Mutations in a minibinder for a DUF3862 domain-containing protein

The target is a DUF3862 domain-containing protein from Agathobaculum faecis.

Target sequence: MIIWLLWTSFSPFSSNIKDDGLVTLSEYNSIQNGMTYSEVIDIFGSDGENLSSVTIGDEQYHTEIYSWDGNGSLGANCNITFQGGKVVAKAQIGLE

Starting binder sequence: SYISPPQLILVILFMAVMQKLSNKTAQKIAKDALKKWEEIDAKEGKGVLSVDEVRDILEEAFDENGVPFSPDSFATAVRIVLN

Predicted structure:
Amino acid sequence: MIIWLLWTSFSPFSSNIKDDGLVTLSEYNSIQNGMTYSEVIDIFGSDGENLSSVTIGDEQYHTEIYSWDGNGSLGANCNITFQGGKVVAKAQIGLE
Amino acid sequence: SYISPPQLILVILFMAVMQKLSNKTAQKIAKDALKKWEEIDAKEGKGVLSVDEVRDILEEAFDENGVPFSPDSFATAVRIVLN
């Protein structure tokens, strides 16, 4: 963990190692509530697939769930839920 | 436990994913459920509803939209939202 973090901090290539679009556990763990979709895809390096969305006249109720394929075990993936344009929930299975 | 209007929408969307509903159907259910929410909140004035009240609202909204209400999906969605 610590050695990996230092390596990525000093290498201009490390933050983009996953340009294959597969989300790593480290990238997933860096997602925090309140982040925007743009901030999330800057970290993941790719757009997600929309799983579901609801748009209601009041923006605070606008809710979307996106999924990404993950690096790790077979079928590894995560999803991120945005409400009002900000992360409110995340879940993952099998990420490494 | 109590559920706010933003949390109600999260429950609906998680149920929509689990039951594989289209975004159009999920949108309509959410709109209908919020209307029912507002009707109850006008009488009670608490700004939140119990899990039982939310279940009743969603049973009606799903039925009105021709979608089977899944108790298992509801329980799972509520657990995720209130966790």

All structures here are computer models, and every effect on binding is predicted from them rather than measured.

The first design carries Pro6→Asn/Leu10→His in the binder's first helix. Pro6 rests against the target's Tyr61 and forms a backbone hydrogen bond to its Gln83, while Leu10 lies against its Gln83 and Val88. The pair is computed to be strongly unfavorable, and the starting binder remains the current lead. No reliable bound arrangement emerges. Two polar replacements may weaken this end of the interface, but their effects cannot be separated.

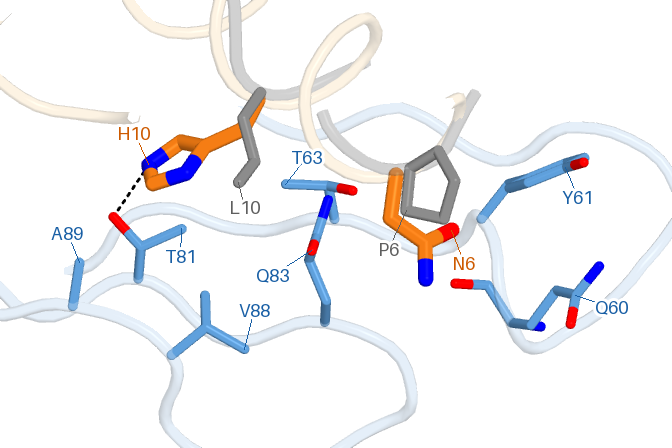
Pro6→Asn/Leu10→His near target Tyr61, Gln83 and Val88, with old side chains in gray, new ones in orange and target residues in blue. Dashes in these pictures mark polar contacts in a single prediction; only those that persist from model to model count as bonds in the text.

Phe14→Leu shrinks a first-helix side chain that sits on the target's Ile65. The design is inferior by the score. Leucine still meets Ile65, but binder Leu10 shifts from target Gln83 to Thr81, and binder Asn23 loses a hydrogen bond to target Ser53. The cost may lie in this rearrangement.

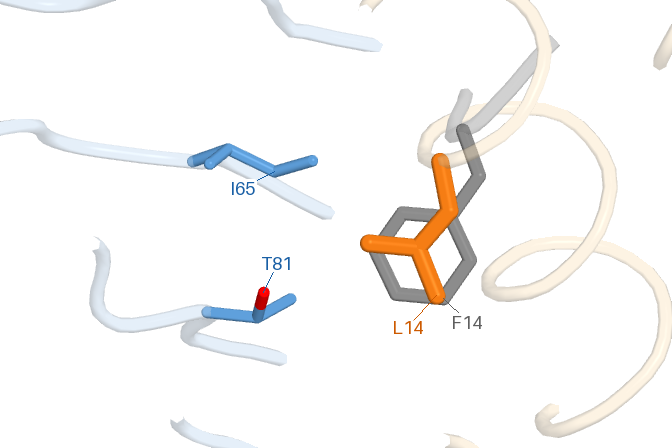
Phe14→Leu beside target Ile65 and Thr81.

Phe14→Thr/Lys31→Glu replaces the same ring, along with a second-helix lysine that only grazes target Ile56. This combination is computed to be unfavorable. Thr14 scarcely reaches target Ile65, and Glu31 finds no lasting partner. Lost nonpolar contact is a plausible cause, although the charge reversal could contribute.

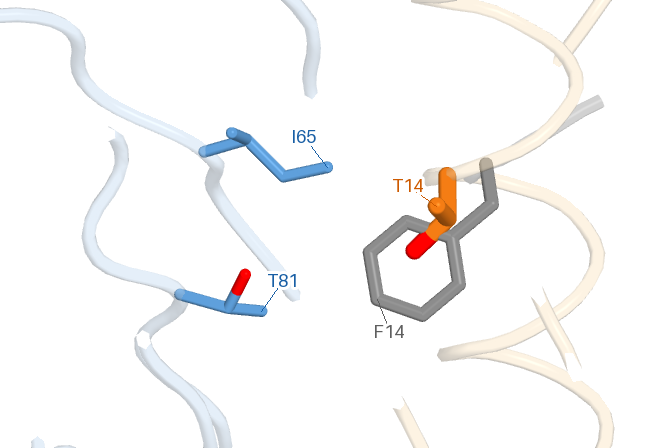
Phe14→Thr beside target Ile65 and Thr81.

In Phe14→Gln/Glu60→Asp, the ring on target Ile65 changes together with a third-helix residue away from the interface. By the score, the result is inferior to the current lead. Gln14 hydrogen-bonds to target Thr81 but leaves Ile65, and Asp60 stays out of contact. Binder Ile9 also loses target Val54 and Tyr61, so the new bond apparently fails to repay the lost packing.

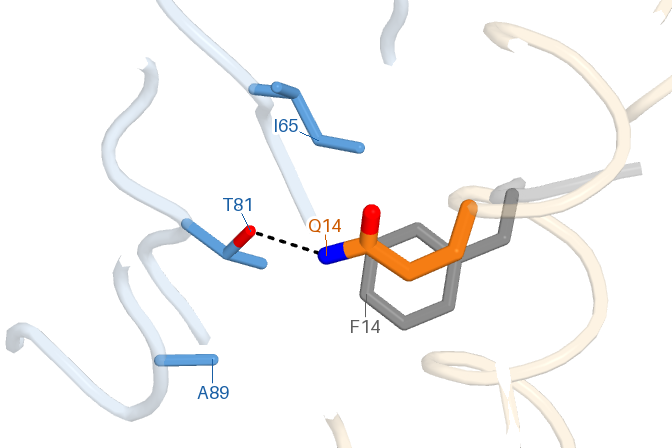
Phe14→Gln with target Ile65, Thr81 and Ala89.

Lys20→Arg alters a binder loop residue that has no persistent contact with the target. It is computed to be neutral and is not retained. Arginine keeps the positive charge and likewise finds no partner.

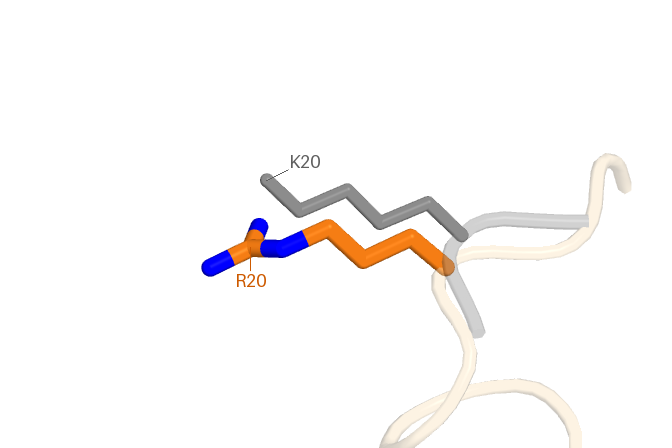
Lys20→Arg, with no target residue near enough to be drawn.

Leu13→Tyr/Phe14→Thr changes adjacent residues of the first helix. Leu13 lies against the target's strand residues Ser52, Ser53, Val54, Thr63 and Ile65, the last shared with Phe14. The design is far inferior by the score, and the model cannot place it with confidence. Thr14 was less damaging in its earlier pairing, which suggests that tyrosine is too bulky for position 13.

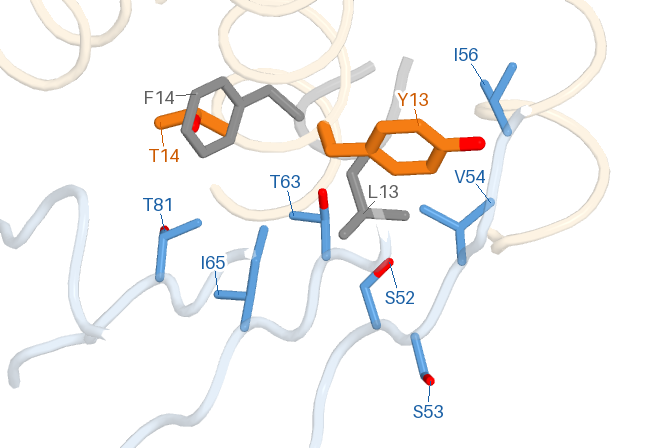
Leu13→Tyr/Phe14→Thr facing target Ser52, Val54, Thr63 and Ile65.

The next design is Phe14→His/Val17→Ala/Leu34→Ile. On the target, Phe14 covers Ile65, Val17 brushes Leu51, Ser52 and Ile65, and Leu34, in the second helix, meets Ile56 and Tyr61. Together the mutations are computed to be unfavorable. His14 keeps Ile65 and hydrogen-bonds to target Thr81, but Ala17 loses Leu51 and Ile34 only skims Ile56. Binder Ile9 and Ala30 also slip off Val54, so thinner nonpolar packing may outweigh the added bond.

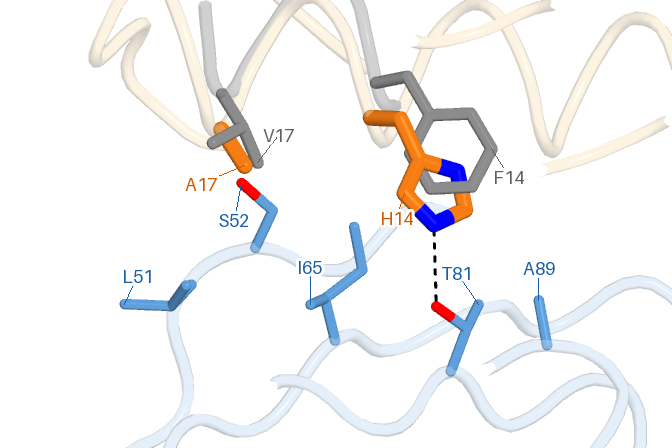
Phe14→His/Val17→Ala near target Leu51, Ser52, Ile65 and Thr81.

Ile9→Ala/Leu10→Ile/Ala16→Val falls within the first helix. Ile9 contacts target Val54 and Tyr61, Leu10 contacts Gln83 and Val88, and Ala16 lightly touches Ser52. The score places this design below the current lead. Ala9 now meets target Ile56, Ile10 trades Gln83 for Thr81, and Val16 adds nothing. The second helix also loses contacts along target Ser53 to Thr55, suggesting that the binder sits less snugly.

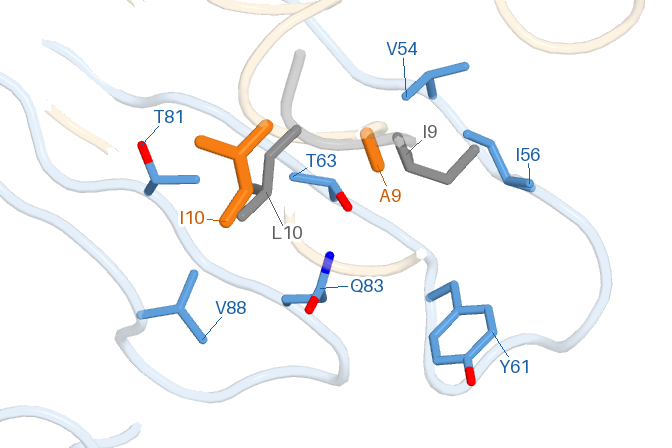
Ile9→Ala/Leu10→Ile with target Val54, Ile56, Tyr61, Thr81, Gln83 and Val88.

Leu10→Arg puts a long, charged side chain where leucine meets target Gln83 and Val88. The mutation is computed to be favorable, and this design becomes the current lead. Arg10 keeps both contacts, and binder Val17 now settles against target Leu51. Arginine's carbon chain may stand in for leucine while its charged tip stays solvated. The Val17 contact also appears in inferior designs, so it cannot explain the gain alone.

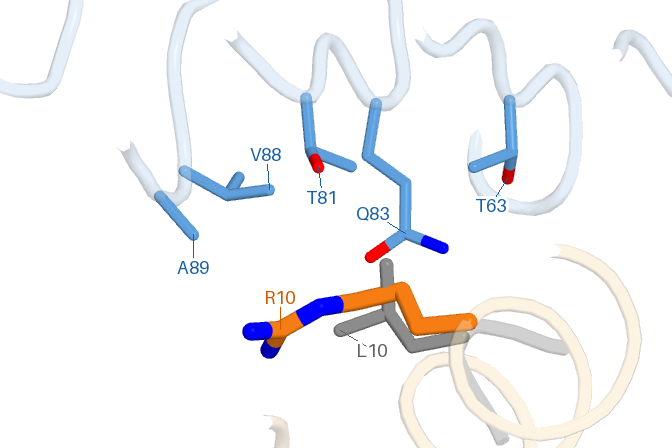
Leu10→Arg beside target Gln83 and Val88.

Lys20→Arg is now tested alongside Arg10, with the loop lysine still clear of the target. The score is essentially unchanged, as is the current lead. Arg20 again makes no lasting contact.

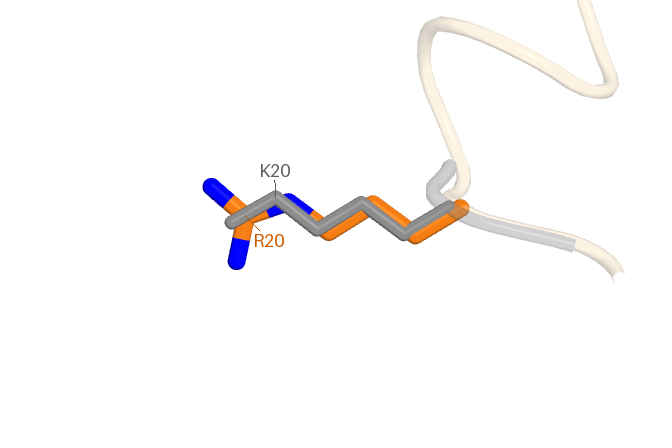
Lys20→Arg, with no target residue within drawing range.

Phe14→Gly/Ala16→Ile/Leu34→Trp replaces the ring on target Ile65, the alanine grazing Ser52 and the leucine against Ile56 and Tyr61. The design proves inferior by the score. Trp34 keeps both partners and Ile16 still only grazes Ser52, while Gly14 all but leaves Ile65. Glycine both removes packing and tends to destabilize helices, making it a likely, though not isolated, cause.

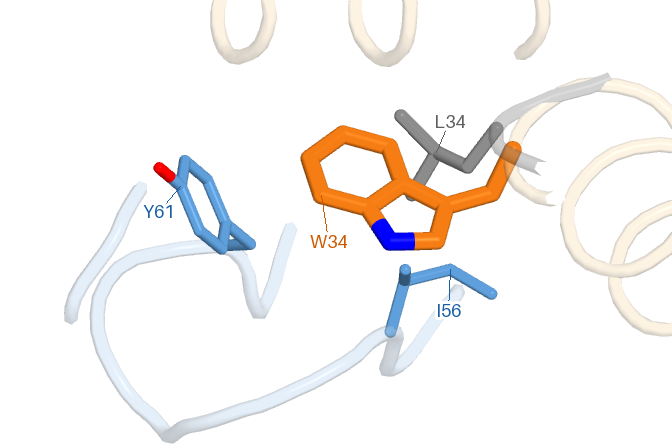
Leu34→Trp beside target Ile56 and Tyr61.

Arg10→Pro/Phe14→Leu/Lys20→Arg changes the residue on target Gln83 and Val88, the ring on Ile65 and the free loop lysine. The set is computed to be favorable, and all three mutations pass into the current lead. Pro10 lies against target Thr63 and Gln83, Leu14 keeps Ile65, and Arg20 remains free. Ile80, in the binder's fourth helix, gains target Ala91, although binder Pro5 loses Tyr61 and Ile9 loses Val54. Since Leu14 alone was unfavorable and Arg20 neutral, the gain probably involves Pro10, whose compact ring may reseat the helix.

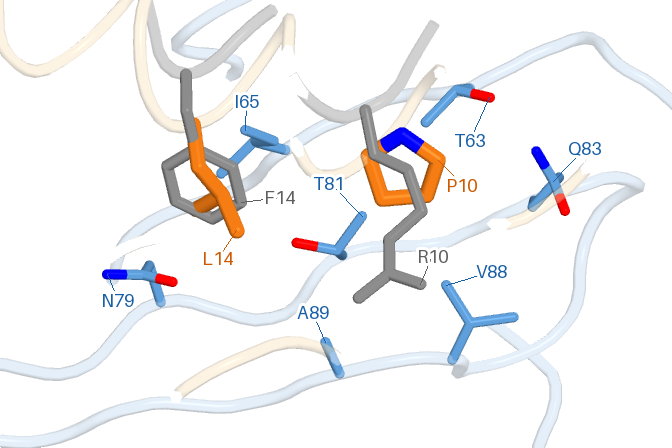
Arg10→Pro/Phe14→Leu with target Thr63, Ile65, Gln83 and Val88.

Ala30→Tyr/Ile80→Phe introduces two aromatic rings, where Ala30 meets target Ile56 and Ile80 meets target Ala91. The computed effect is highly unfavorable. No dependable complex is predicted, perhaps because one or both sites lack room for a ring.

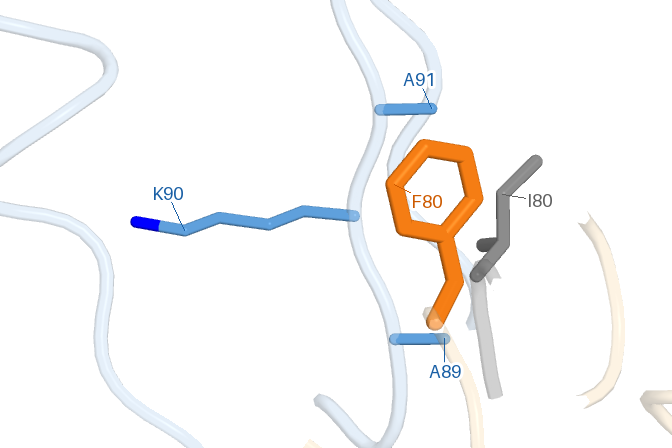
Ile80→Phe near target Ala89, Lys90 and Ala91.

Pro10→Val/Leu13→Phe/Ala30→Ser alters the proline on target Thr63 and Gln83, the leucine spanning Ser52 to Val54 and Thr63 to Ile65, and the alanine on Ile56. By the score, this design is far inferior. Val10 moves to target Thr81, Phe13 retains only Val54, and Ser30 hardly meets Ile56. Binder Asn23 and Gln27 lose their hydrogen bonds to the backbone of target Ser53 and Thr55. A ring at position 13 may wedge the partners apart, though the other mutations could share the blame.

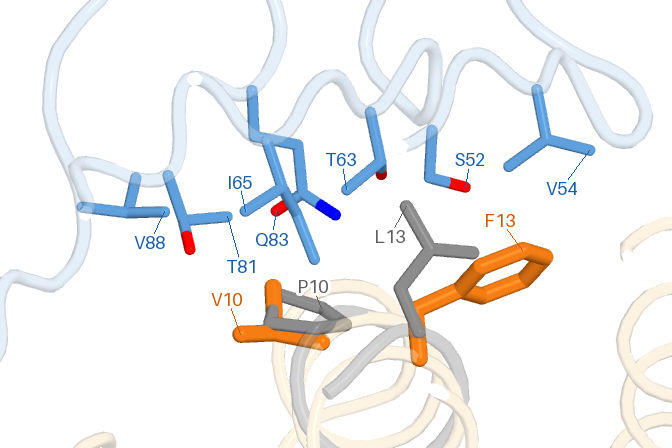
Leu13→Phe/Pro10→Val facing target Val54, Thr63, Thr81 and Gln83.

In Leu14→Met/Ala26→Leu/Leu34→Ile, the outgoing residues respectively rest on target Ile65, brush Val54 and lie against Ile56. The outcome is computed to be about neutral, and the current lead stands. Met14 moves to target Thr81 and Leu26 engages Val54, while Ile34 draws back from Ile56 and binder Asn23 loses Ser52. Gains and losses seem to cancel.

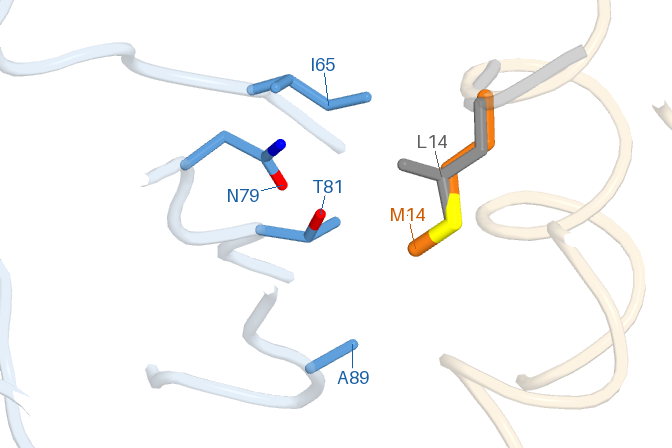
Leu14→Met with target Ile65 and Thr81.

Ile12→Val/Leu13→Ala shortens two first-helix residues. Ile12 has no regular partner, whereas Leu13 contacts six target residues, Ser52 to Val54 and Thr63 to Ile65. The design is superior by the score and becomes the current lead. Val12 stays out of contact and Ala13 touches the strands only lightly, but binder Ile9 regains target Val54 and Gln27 packs against Thr55. A smaller residue 13 may let its neighbors seat better, consistent with the aromatic results, although Val12 is not tested separately.

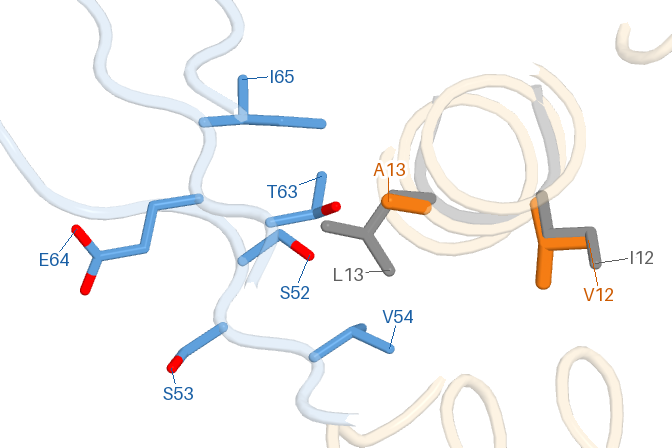
Leu13→Ala/Ile12→Val near target Ser52, Val54, Thr63 and Ile65.

Ala26→Phe/Gln27→Thr lies in the second helix. Ala26 grazes target Val54, while Gln27 meets Val54 and Thr55 and hydrogen-bonds to the Thr55 backbone. The pair is computed to be unfavorable. Both new residues contact Val54, but the hydrogen bond disappears and binder Ile9 loses Val54. Threonine is probably too short to make the bond, and the ring may displace Ile9.

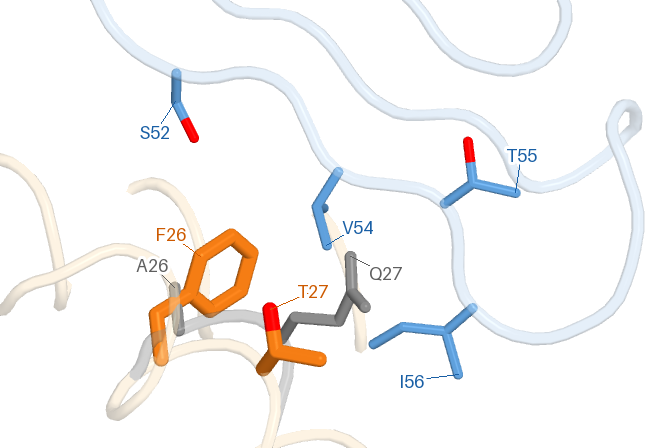
Gln27→Thr/Ala26→Phe beside target Val54 and Thr55.

Leu14→Asn makes the residue on target Ile65 polar. The score hardly moves, and Leu14 is kept. Asn14 holds Ile65 and adds a hydrogen bond to target Thr81, which may merely repay the cost of drawing an amide out of water.

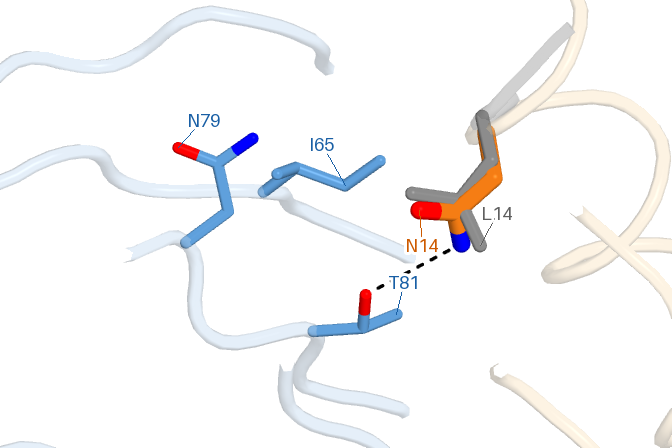
Leu14→Asn with target Ile65, Asn79 and Thr81.

Pro6→Glu/Asn23→Gln/Leu34→Phe changes the proline at target Tyr61 and Gln83, the leucine on Ile56, and an asparagine that lies on Ser52 and Ser53 and hydrogen-bonds to the Ser53 backbone. The design is inferior by the score. Glu6 and Phe34 preserve their predecessors' contacts, but Gln23 loses the bond and only brushes Ser53. Its extra methylene probably misplaces the amide, the most evident source of the decline.

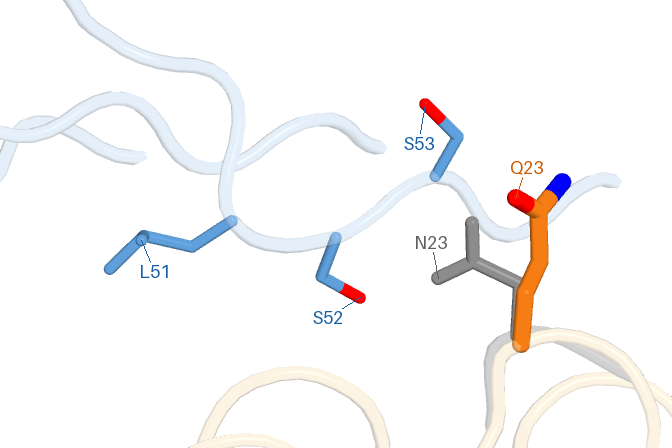
Asn23→Gln near target Leu51, Ser52 and Ser53.

The best design overall is therefore the lead carrying Leu10→Pro/Ile12→Val/Leu13→Ala/Phe14→Leu/Lys20→Arg. It is far superior to the starting binder by the score, and its interface is modelled with confidence.

Final binder sequence: SYISPPQLIPVVALMAVMQRLSNKTAQKIAKDALKKWEEIDAKEGKGVLSVDEVRDILEEAFDENGVPFSPDSFATAVRIVLN

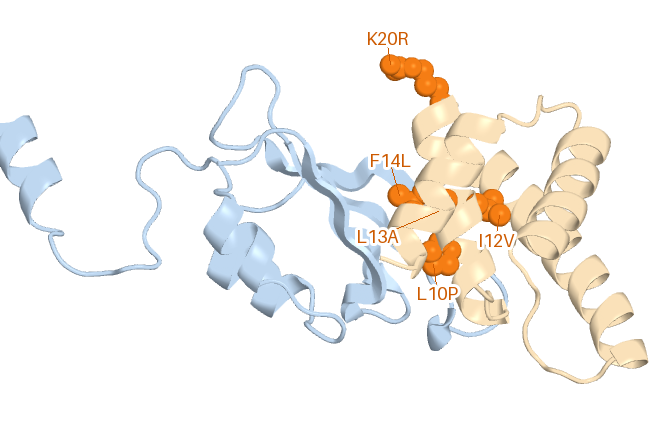
The final complex, with the target in pale blue, the binder in pale orange and side chains that differ from the start as orange spheres.

The predictions favor a binder that lays compact, mostly nonpolar side chains across the target's strands. In the first helix, Pro6 meets target Tyr61 and bonds to Gln83 through the backbone, Ile9 covers Val54, Ile56, Tyr61 and Thr63, and Pro10 fits against Thr63 and Gln83. Position 13 appears to suit a small residue. Position 14 does best when it reaches target Ile65 or Thr81, with leucine and asparagine about equal in the final setting. Binder Val17, Leu34 and Ile80 add nonpolar contacts with target Leu51, Ile56 and Ala91, respectively.

The predictions also favor keeping binder Asn23 and Gln27, whose amides reach the backbone of target Ser53 and Thr55. They argue against changing the length of those two side chains, against aromatic rings at position 13 or at 30 and 80 together, and against glycine or threonine at 14, although this evidence comes from combined mutations. A hydrogen bond to target Thr81 brings no clear predicted gain, and lysine and arginine serve equally at position 20.